The target is a histidine kinase from Bacteroidota.

Target sequence: MSLRGPIISIEDDEDDQYLIGQVIQQLNLPNSLRFFSNGQTALHYLRTTAEQPFLILCDINMPIMNGLELRREINESEYLRTKSIPFVYLTTAANSQLIKEAYDSMVQGFYKKAIDYSGLNQQLKLIVEYWQSCLHPNSQL

Starting minibinder sequence: QSRAEIEEEYLRRLRKSLRVFLSLFAKKFEKYSSSGGKDWERFFEEVRELKRSKLGRLARHRRRYLRRLAQ

Modelled complex:
């Protein structure tokens, strides 16, 4: 995890990607934003990147590898687990069973994705500001 | 896989694309209307870009829909 590292958005819906991009741009953050359209390409990036991502925002319903499968792959990899990257679901798919399963996988949050700019802006601002204020393994104490 | 399911998915994506556009349009309108209208030329330029991006996404949605029908 790095405070200056990229924000990773794993989202297959082009309209949701566009809206997330507009919201992140308005927040005027120093972090770059990287999009992946499925869990498999995201997993490959996470395994091979020299970057230290700040935050992962992950949808659940995606083709090829969904968000639950991606989280399982991260948990089963000692290398990825030790990177300590906050992983937060931001998804339209929400029910009690999915929420329980997500937290059983020790994710750092579960949000039902807002359908408009104002709601998504409030959600993303809250998530980003929380992790900006946290100490992390690379913090200088 | 049915034709009806493919059509309903396409309509769902069209409705979402419109909702995203309208939400962003409203945000930009509030921003510039609260400035007393001094930046209205910038508002229209930003709306033109928003429209262009939406039309690009709608074209891609339509191409995917037509490909699925052909399968």
């Amino acid at each position: 995890m790095s405070l200056r590292g990229p924000i990773i958005s794993i989202e297959d819906d082009e309209d949701d990607q566009y809206l997330i991009g507009q919201v992140i741009q308005q927040l005027n953050l120093p972090n770059s934003l990287r999009f992946f359209s499925n869990g498999q390409t995201a997993l490959h990036y996470l395994r091979t990147t020299a970057e230290q991502p700040f935050l992962i925002l992950c949808d659940i319903n995606m083709p090829i590898m969904n968000g639950l499968e991606l989280r399982r792959e991260i948990n089963e990899s000692e290398y990825l687990r030790t990177k300590s990257i906050p992983f937060v679901y931001l998804t339209t798919a929400a029910n009690s069973q999915l929420i329980k399963e997500a937290y059983d996988s020790m994710v750092q949050g579960f949000y039902k994705k807002a359908i408009d700019y104002s709601g998504l802006n409030q959600q993303l601002k809250l998530i980003v500001e929380y992790w900006q204020s946290c100490l992390h393994p690379n913090s200088q104490l | 896989q049915s034709r009806a399911e493919i059509e309903e998915e396409y309509l769902r994506r069209l409705r979402k694309s419109l909702r995203v556009f309208l939400s962003l349009f409203a945000k930009k309108f509030e921003k510039y209307s609260s400035s007393g209208g001094k930046d209205w030329e910038r508002f229209f330029e930003e709306v033109r870009e928003l429209k262009r991006s939406k039309l690009g996404r709608l074209a891609r949605h339509r191409r995917r829909y037509l490909r699925r029908l052909a399968q």

All structures and binding outcomes here are predictions from a computer model's assessment of the interface, not measurements.

## Design 1: L50A

L50A, in the binder's second helix, is predicted to be severely damaging compared with the starting design. L50 rests against the target's Y18, and with alanine there the model cannot place the binder reliably. A methyl group probably falls short of the aromatic ring, giving up a hydrophobic contact. The starting design remains the current lead.

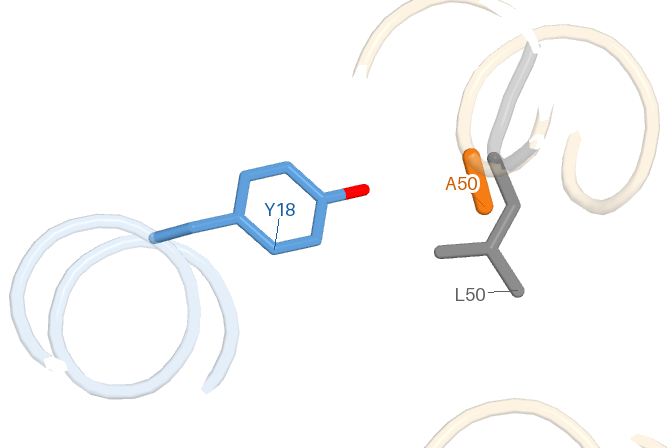
L50A beside target Y18, with the old side chain in gray, the new one in orange and the target in blue. Dashes in these pictures mark polar contacts in a single prediction; some don't hold up in repeat predictions, and the text doesn't count them.

## Design 2: R57V

With R57V, also in the second helix, predicted affinity is lower. The arginine lies along target E14, D15 and Y18 and forms a salt bridge with D15, whereas valine only grazes E14 and D15. Elsewhere, binder K54 picks up a salt bridge to D15, and binder R19 loses its hydrogen bond to the backbone of target I115. The replacement bridge apparently cannot make up for arginine's combination of reach and charge, and R57 stays.

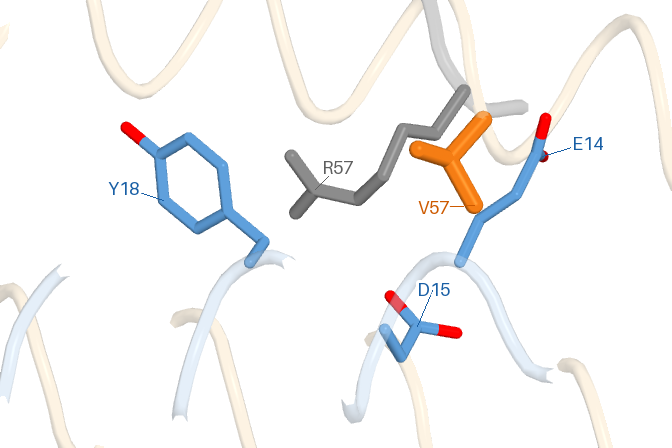
R57V with target E14, D15 and Y18.

## Design 3: K16R

The design carrying K16R in the first helix is predicted to bind worse. The lysine sits among target D13, D15 and D16, forming salt bridges with D13 and D16. Arginine keeps the D16 bridge but shifts toward target T92 and the backbone of A114, which brings it near the positive charge of target K113.

Binder R13 and K54 gain salt bridges, but binder R19 loses its hold on target I115, and binder S53 comes away from target Y18. Lysine seems to fit this acidic cluster better despite the identical charge, and the current lead keeps it.

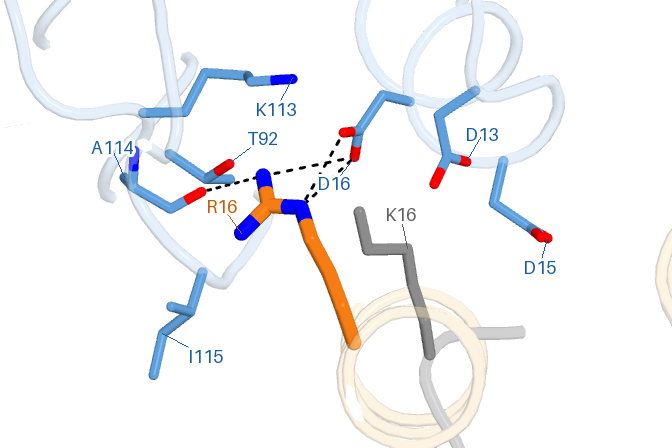
K16R among target D13, D15, D16, T92, K113, A114 and I115.

## Design 4: L58A

L58A, in the second helix, has a strongly negative predicted effect. L58 makes no consistent contact with the target, yet the variant has no dependable modelled binding position. Interface contacts do not explain this. The leucine may support the binder's own fold, holding the helices in the arrangement the interface needs. The substitution is dropped.

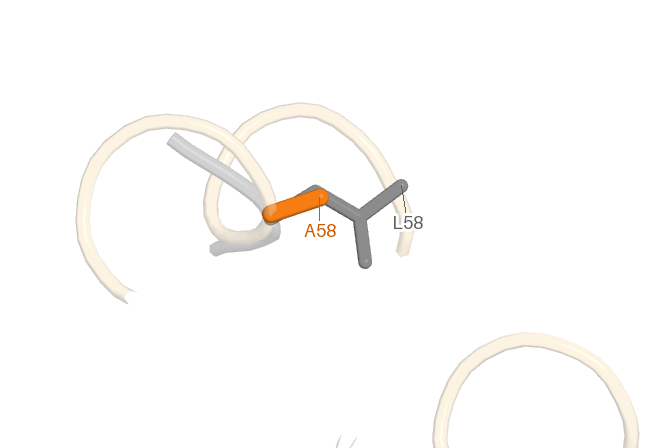
L58A laid onto the earlier design's pose, with no target residue close enough to draw.

## Design 5: K27Q

K27Q, in the first helix, is predicted to be advantageous. Both lysine and glutamine lean on target Y117, so the contacts show no obvious cause. One possibility is that a neutral side chain is easier to shield from water beside the ring than a charged one with no salt bridge to the target. This design becomes the current lead, and Q27 is carried forward.

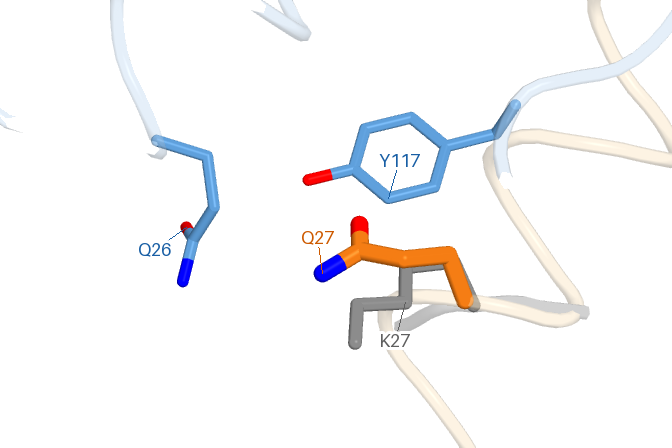
K27Q next to target Q26 and Y117.

## Design 6: K16Y

Predicted affinity is far lower when K16Y is added to the current lead. Binder K16 touches target D13 and D15 and pairs its charge with D13 and D16. With tyrosine, the model finds no convincing complex. A rigid, neutral ring cannot form those salt bridges and is probably awkward to fit among the aspartates, so the lysine stays.

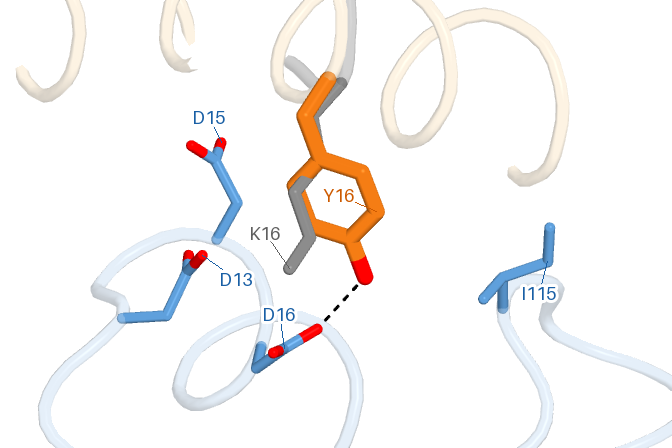
K16Y with target D13, D15, D16 and I115.

## Design 7: S53I

In the second helix, S53I is predicted to be damaging. Isoleucine meets target Y18 as serine does, but other contacts shift. Binder R57 loses its packing against target D15 and gains a hydrogen bond to the backbone of target E14, while binder R13 loses its salt bridge to target D13. The bulkier, branched side chain may nudge the binder out of position. The current lead is unchanged.

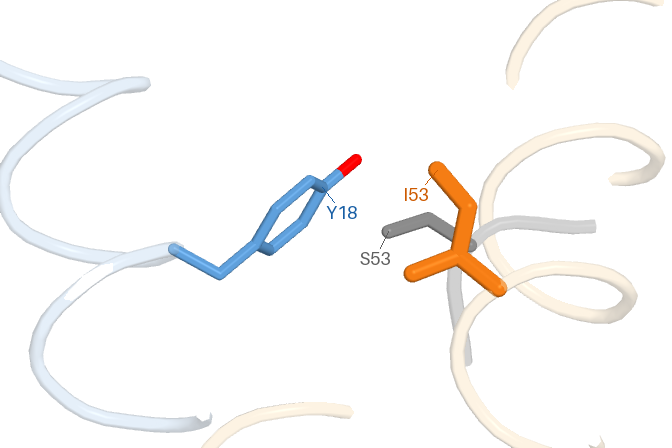
S53I beside target Y18.

## Design 8: S17Y

With S17Y in its first helix, the binder is predicted to bind much worse. Serine's hydroxyl forms a hydrogen bond with target D15, while tyrosine hardly makes contact with that residue. Tyrosine also has a hydroxyl, but carries it at the far end of a large ring, probably too far out to make the same bond. S17 is retained.

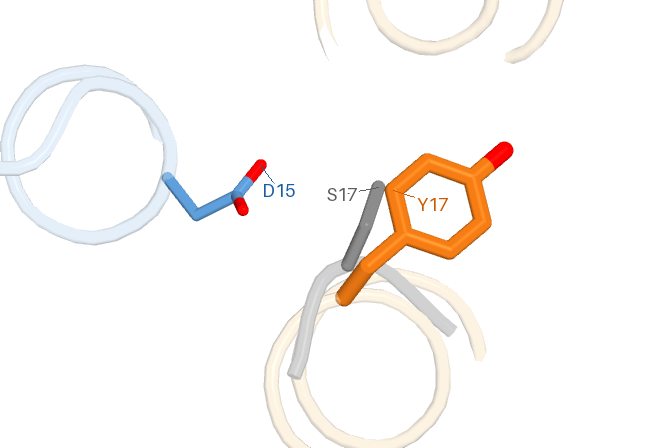
S17Y near target D15.

## Design 9: L24N

The predicted effect of L24N, in the first helix, is sharply negative. L24 nestles into a patch formed by target Y18, L19, Q22 and Y117, and the asparagine variant cannot be positioned with any certainty. Asparagine is not much smaller than leucine, but its polar amide is likely a poor match for this mostly hydrophobic surface. The current lead keeps leucine.

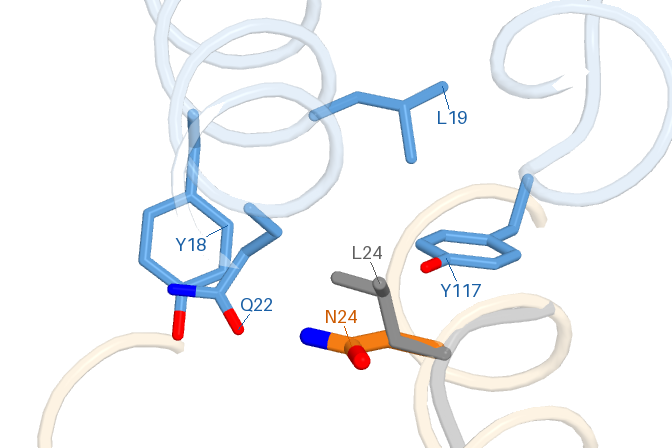
L24N laid onto the earlier design's pose, with target Y18, L19, Q22 and Y117.

## Design 10: L24Y

L24Y is predicted to be highly damaging. Leucine's packing against target Y18, L19, Q22 and Y117 gives way to a complex too uncertain to interpret. Tyrosine offers plenty of nonpolar surface, but it is longer and stiffer and ends in a hydroxyl, any of which could spoil the fit. It is not carried forward.

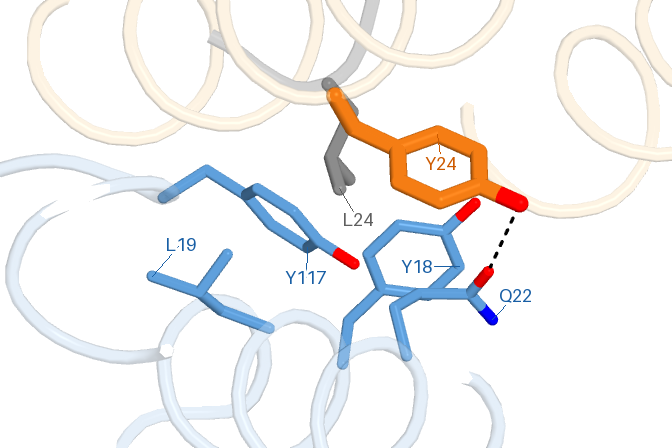
L24Y among target Y18, L19, Q22 and Y117.

## Design 11: L24F

For L24F, predicted affinity is much lower than for the current lead. Where leucine settles against target Y18, L19, Q22 and Y117, phenylalanine leaves the model without a reliable binding arrangement. Since phenylalanine has no hydroxyl, polarity alone cannot account for the results at this position. Size and shape probably matter too, and L24 stays.

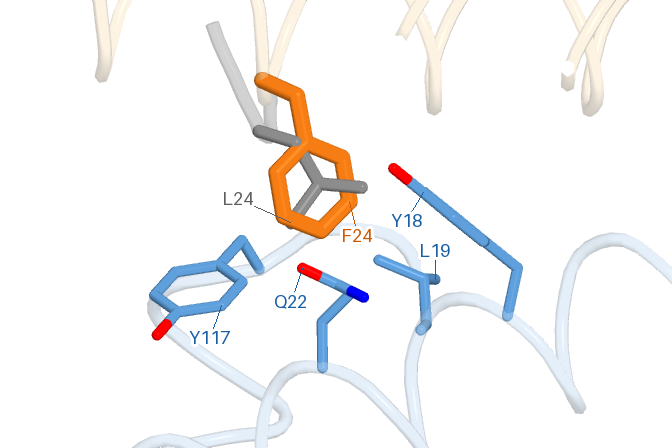
L24F with target Y18, L19, Q22 and Y117.

## Design 12: S53A

The S53A design is predicted to bind better. Alanine keeps serine's contact with target Y18, and no contacts change elsewhere. Read alongside S53I, this suggests a position that prefers a nonpolar side chain as long as it is small. Alanine also favors helix formation more than serine does, which may steady the second helix. The current lead now carries K27Q and S53A.

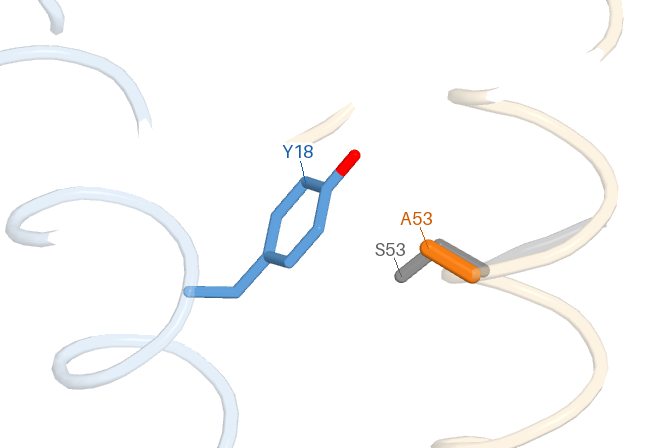
S53A against target Y18.

## Design 13: L24W

L24W has a large negative predicted effect. In the current lead, leucine still occupies the patch made by target Y18, L19, Q22 and Y117. With tryptophan, no trustworthy complex emerges. Its double ring is probably too large for the space, in line with the other aromatic substitutions here, and it is set aside.

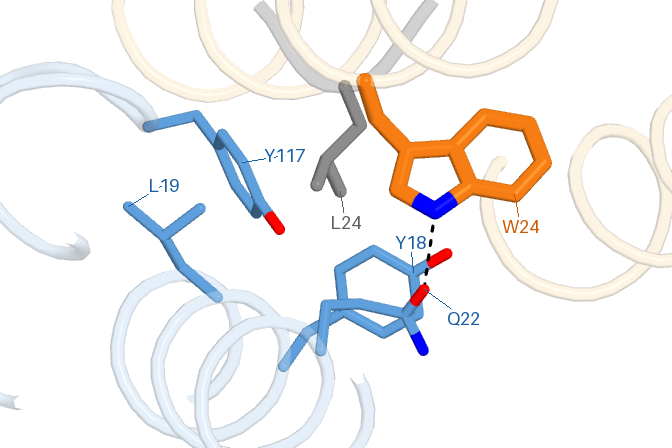
L24W alongside target Y18, L19, Q22 and Y117.

## Design 14: Q27F

Q27F is predicted to be tolerated, with about the same affinity as the current lead. Phenylalanine keeps glutamine's contact with target Y117 and also reaches target Q26, while binder V20 comes up against target L19. The extra contact brings no clear benefit. That such different neutral residues fare alike fits the idea that removing lysine's charge is what helps here. Q27 stays.

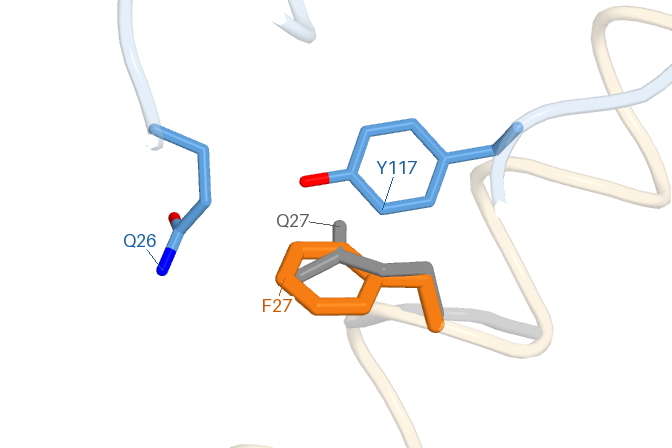
Q27F beside target Q26 and Y117.

## Design 15: R13K

Predicted affinity is essentially unchanged by R13K in the first helix. In the current lead, the arginine forms salt bridges with target D13 and D15, and lysine keeps only the one with D13. A positive charge within reach of D13 appears to be enough, perhaps because D15 has other partners on the binder. The current lead retains R13.

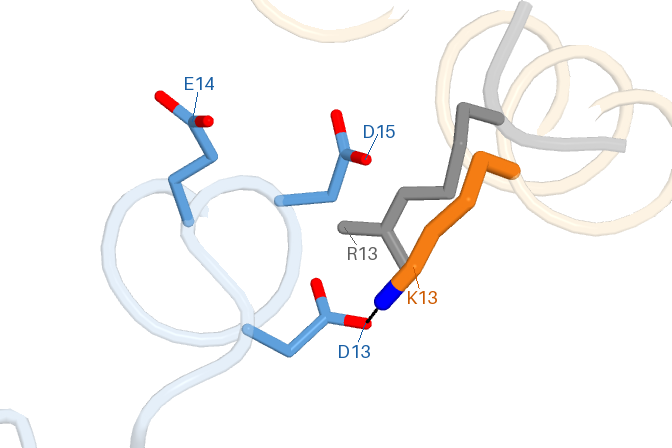
R13K near target D13, E14 and D15.

## Design 16: R60K

The predicted effect of R60K, in the second helix, is neutral. Arginine lies against target E14 and forms a salt bridge with it, while lysine only brushes it. Elsewhere, binder V20 gains contact with target L19. The bridge may be dispensable because binder R64 can also pair with E14, or because lysine still supplies a positive charge nearby. The substitution is not kept.

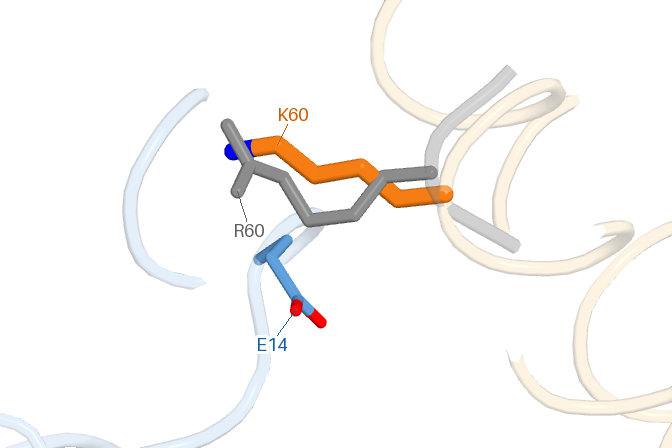
R60K next to target E14.

## Design 17: H61Y

With H61Y in the second helix, predicted affinity is higher. Histidine makes a hydrogen bond to target D15. Tyrosine preserves that interaction, adds a hydrogen bond to the D15 backbone and rests against both E14 and D15. Binder K28 also gains a hydrogen bond to target Q22, while binder K16 loses its packing against D15. The longer side chain seems to fit more closely over this acidic stretch, and the design becomes the current lead.

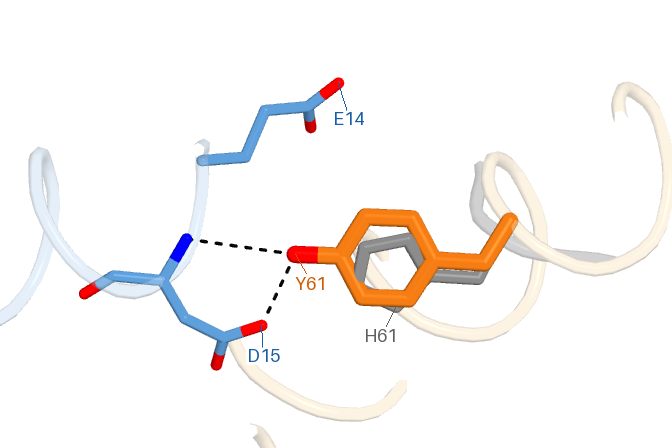
H61Y with target E14 and D15.

## The best design

The best design overall combines K27Q, S53A and H61Y. It is predicted to bind far better than the starting design, and the model is confident in its interface.

Final sequence: QSRAEIEEEYLRRLRKSLRVFLSLFAQKFEKYSSSGGKDWERFFEEVRELKRAKLGRLARYRRRYLRRLAQ

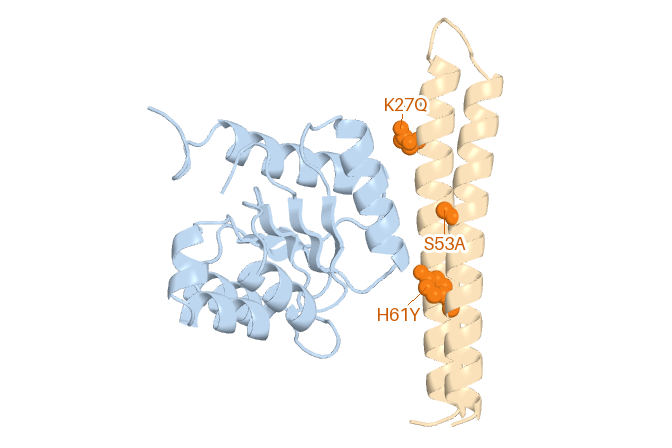
The whole final complex, with the target in pale blue, the binder in pale orange and the side chains from K27Q, S53A and H61Y as orange spheres.

## What this target wants from a binder

Along the target's acidic stretch from D13 to D16, the predictions favor positive charges and well-placed hydrogen bonds. On the binder, that means lysine at 16, arginine at 57, serine at 17 and tyrosine at 61. Charge alone does not appear sufficient, since even arginine is predicted to be damaging at 16. Positions 13 and 60 are more forgiving, each accepting lysine or arginine.

Around target Y18, L19 and Y117, the predictions favor side chains of closely matched size: leucine at binder positions 24 and 50, and a small alanine at 53. Position 27 does best with a neutral residue, either glutamine or phenylalanine. Binder L58 is also worth keeping, possibly for the sake of the fold.

The predictions argue against aromatic rings or asparagine at binder position 24, tyrosine at 16 or 17, isoleucine at 53, valine at 57, and trimming L50 or L58 to alanine.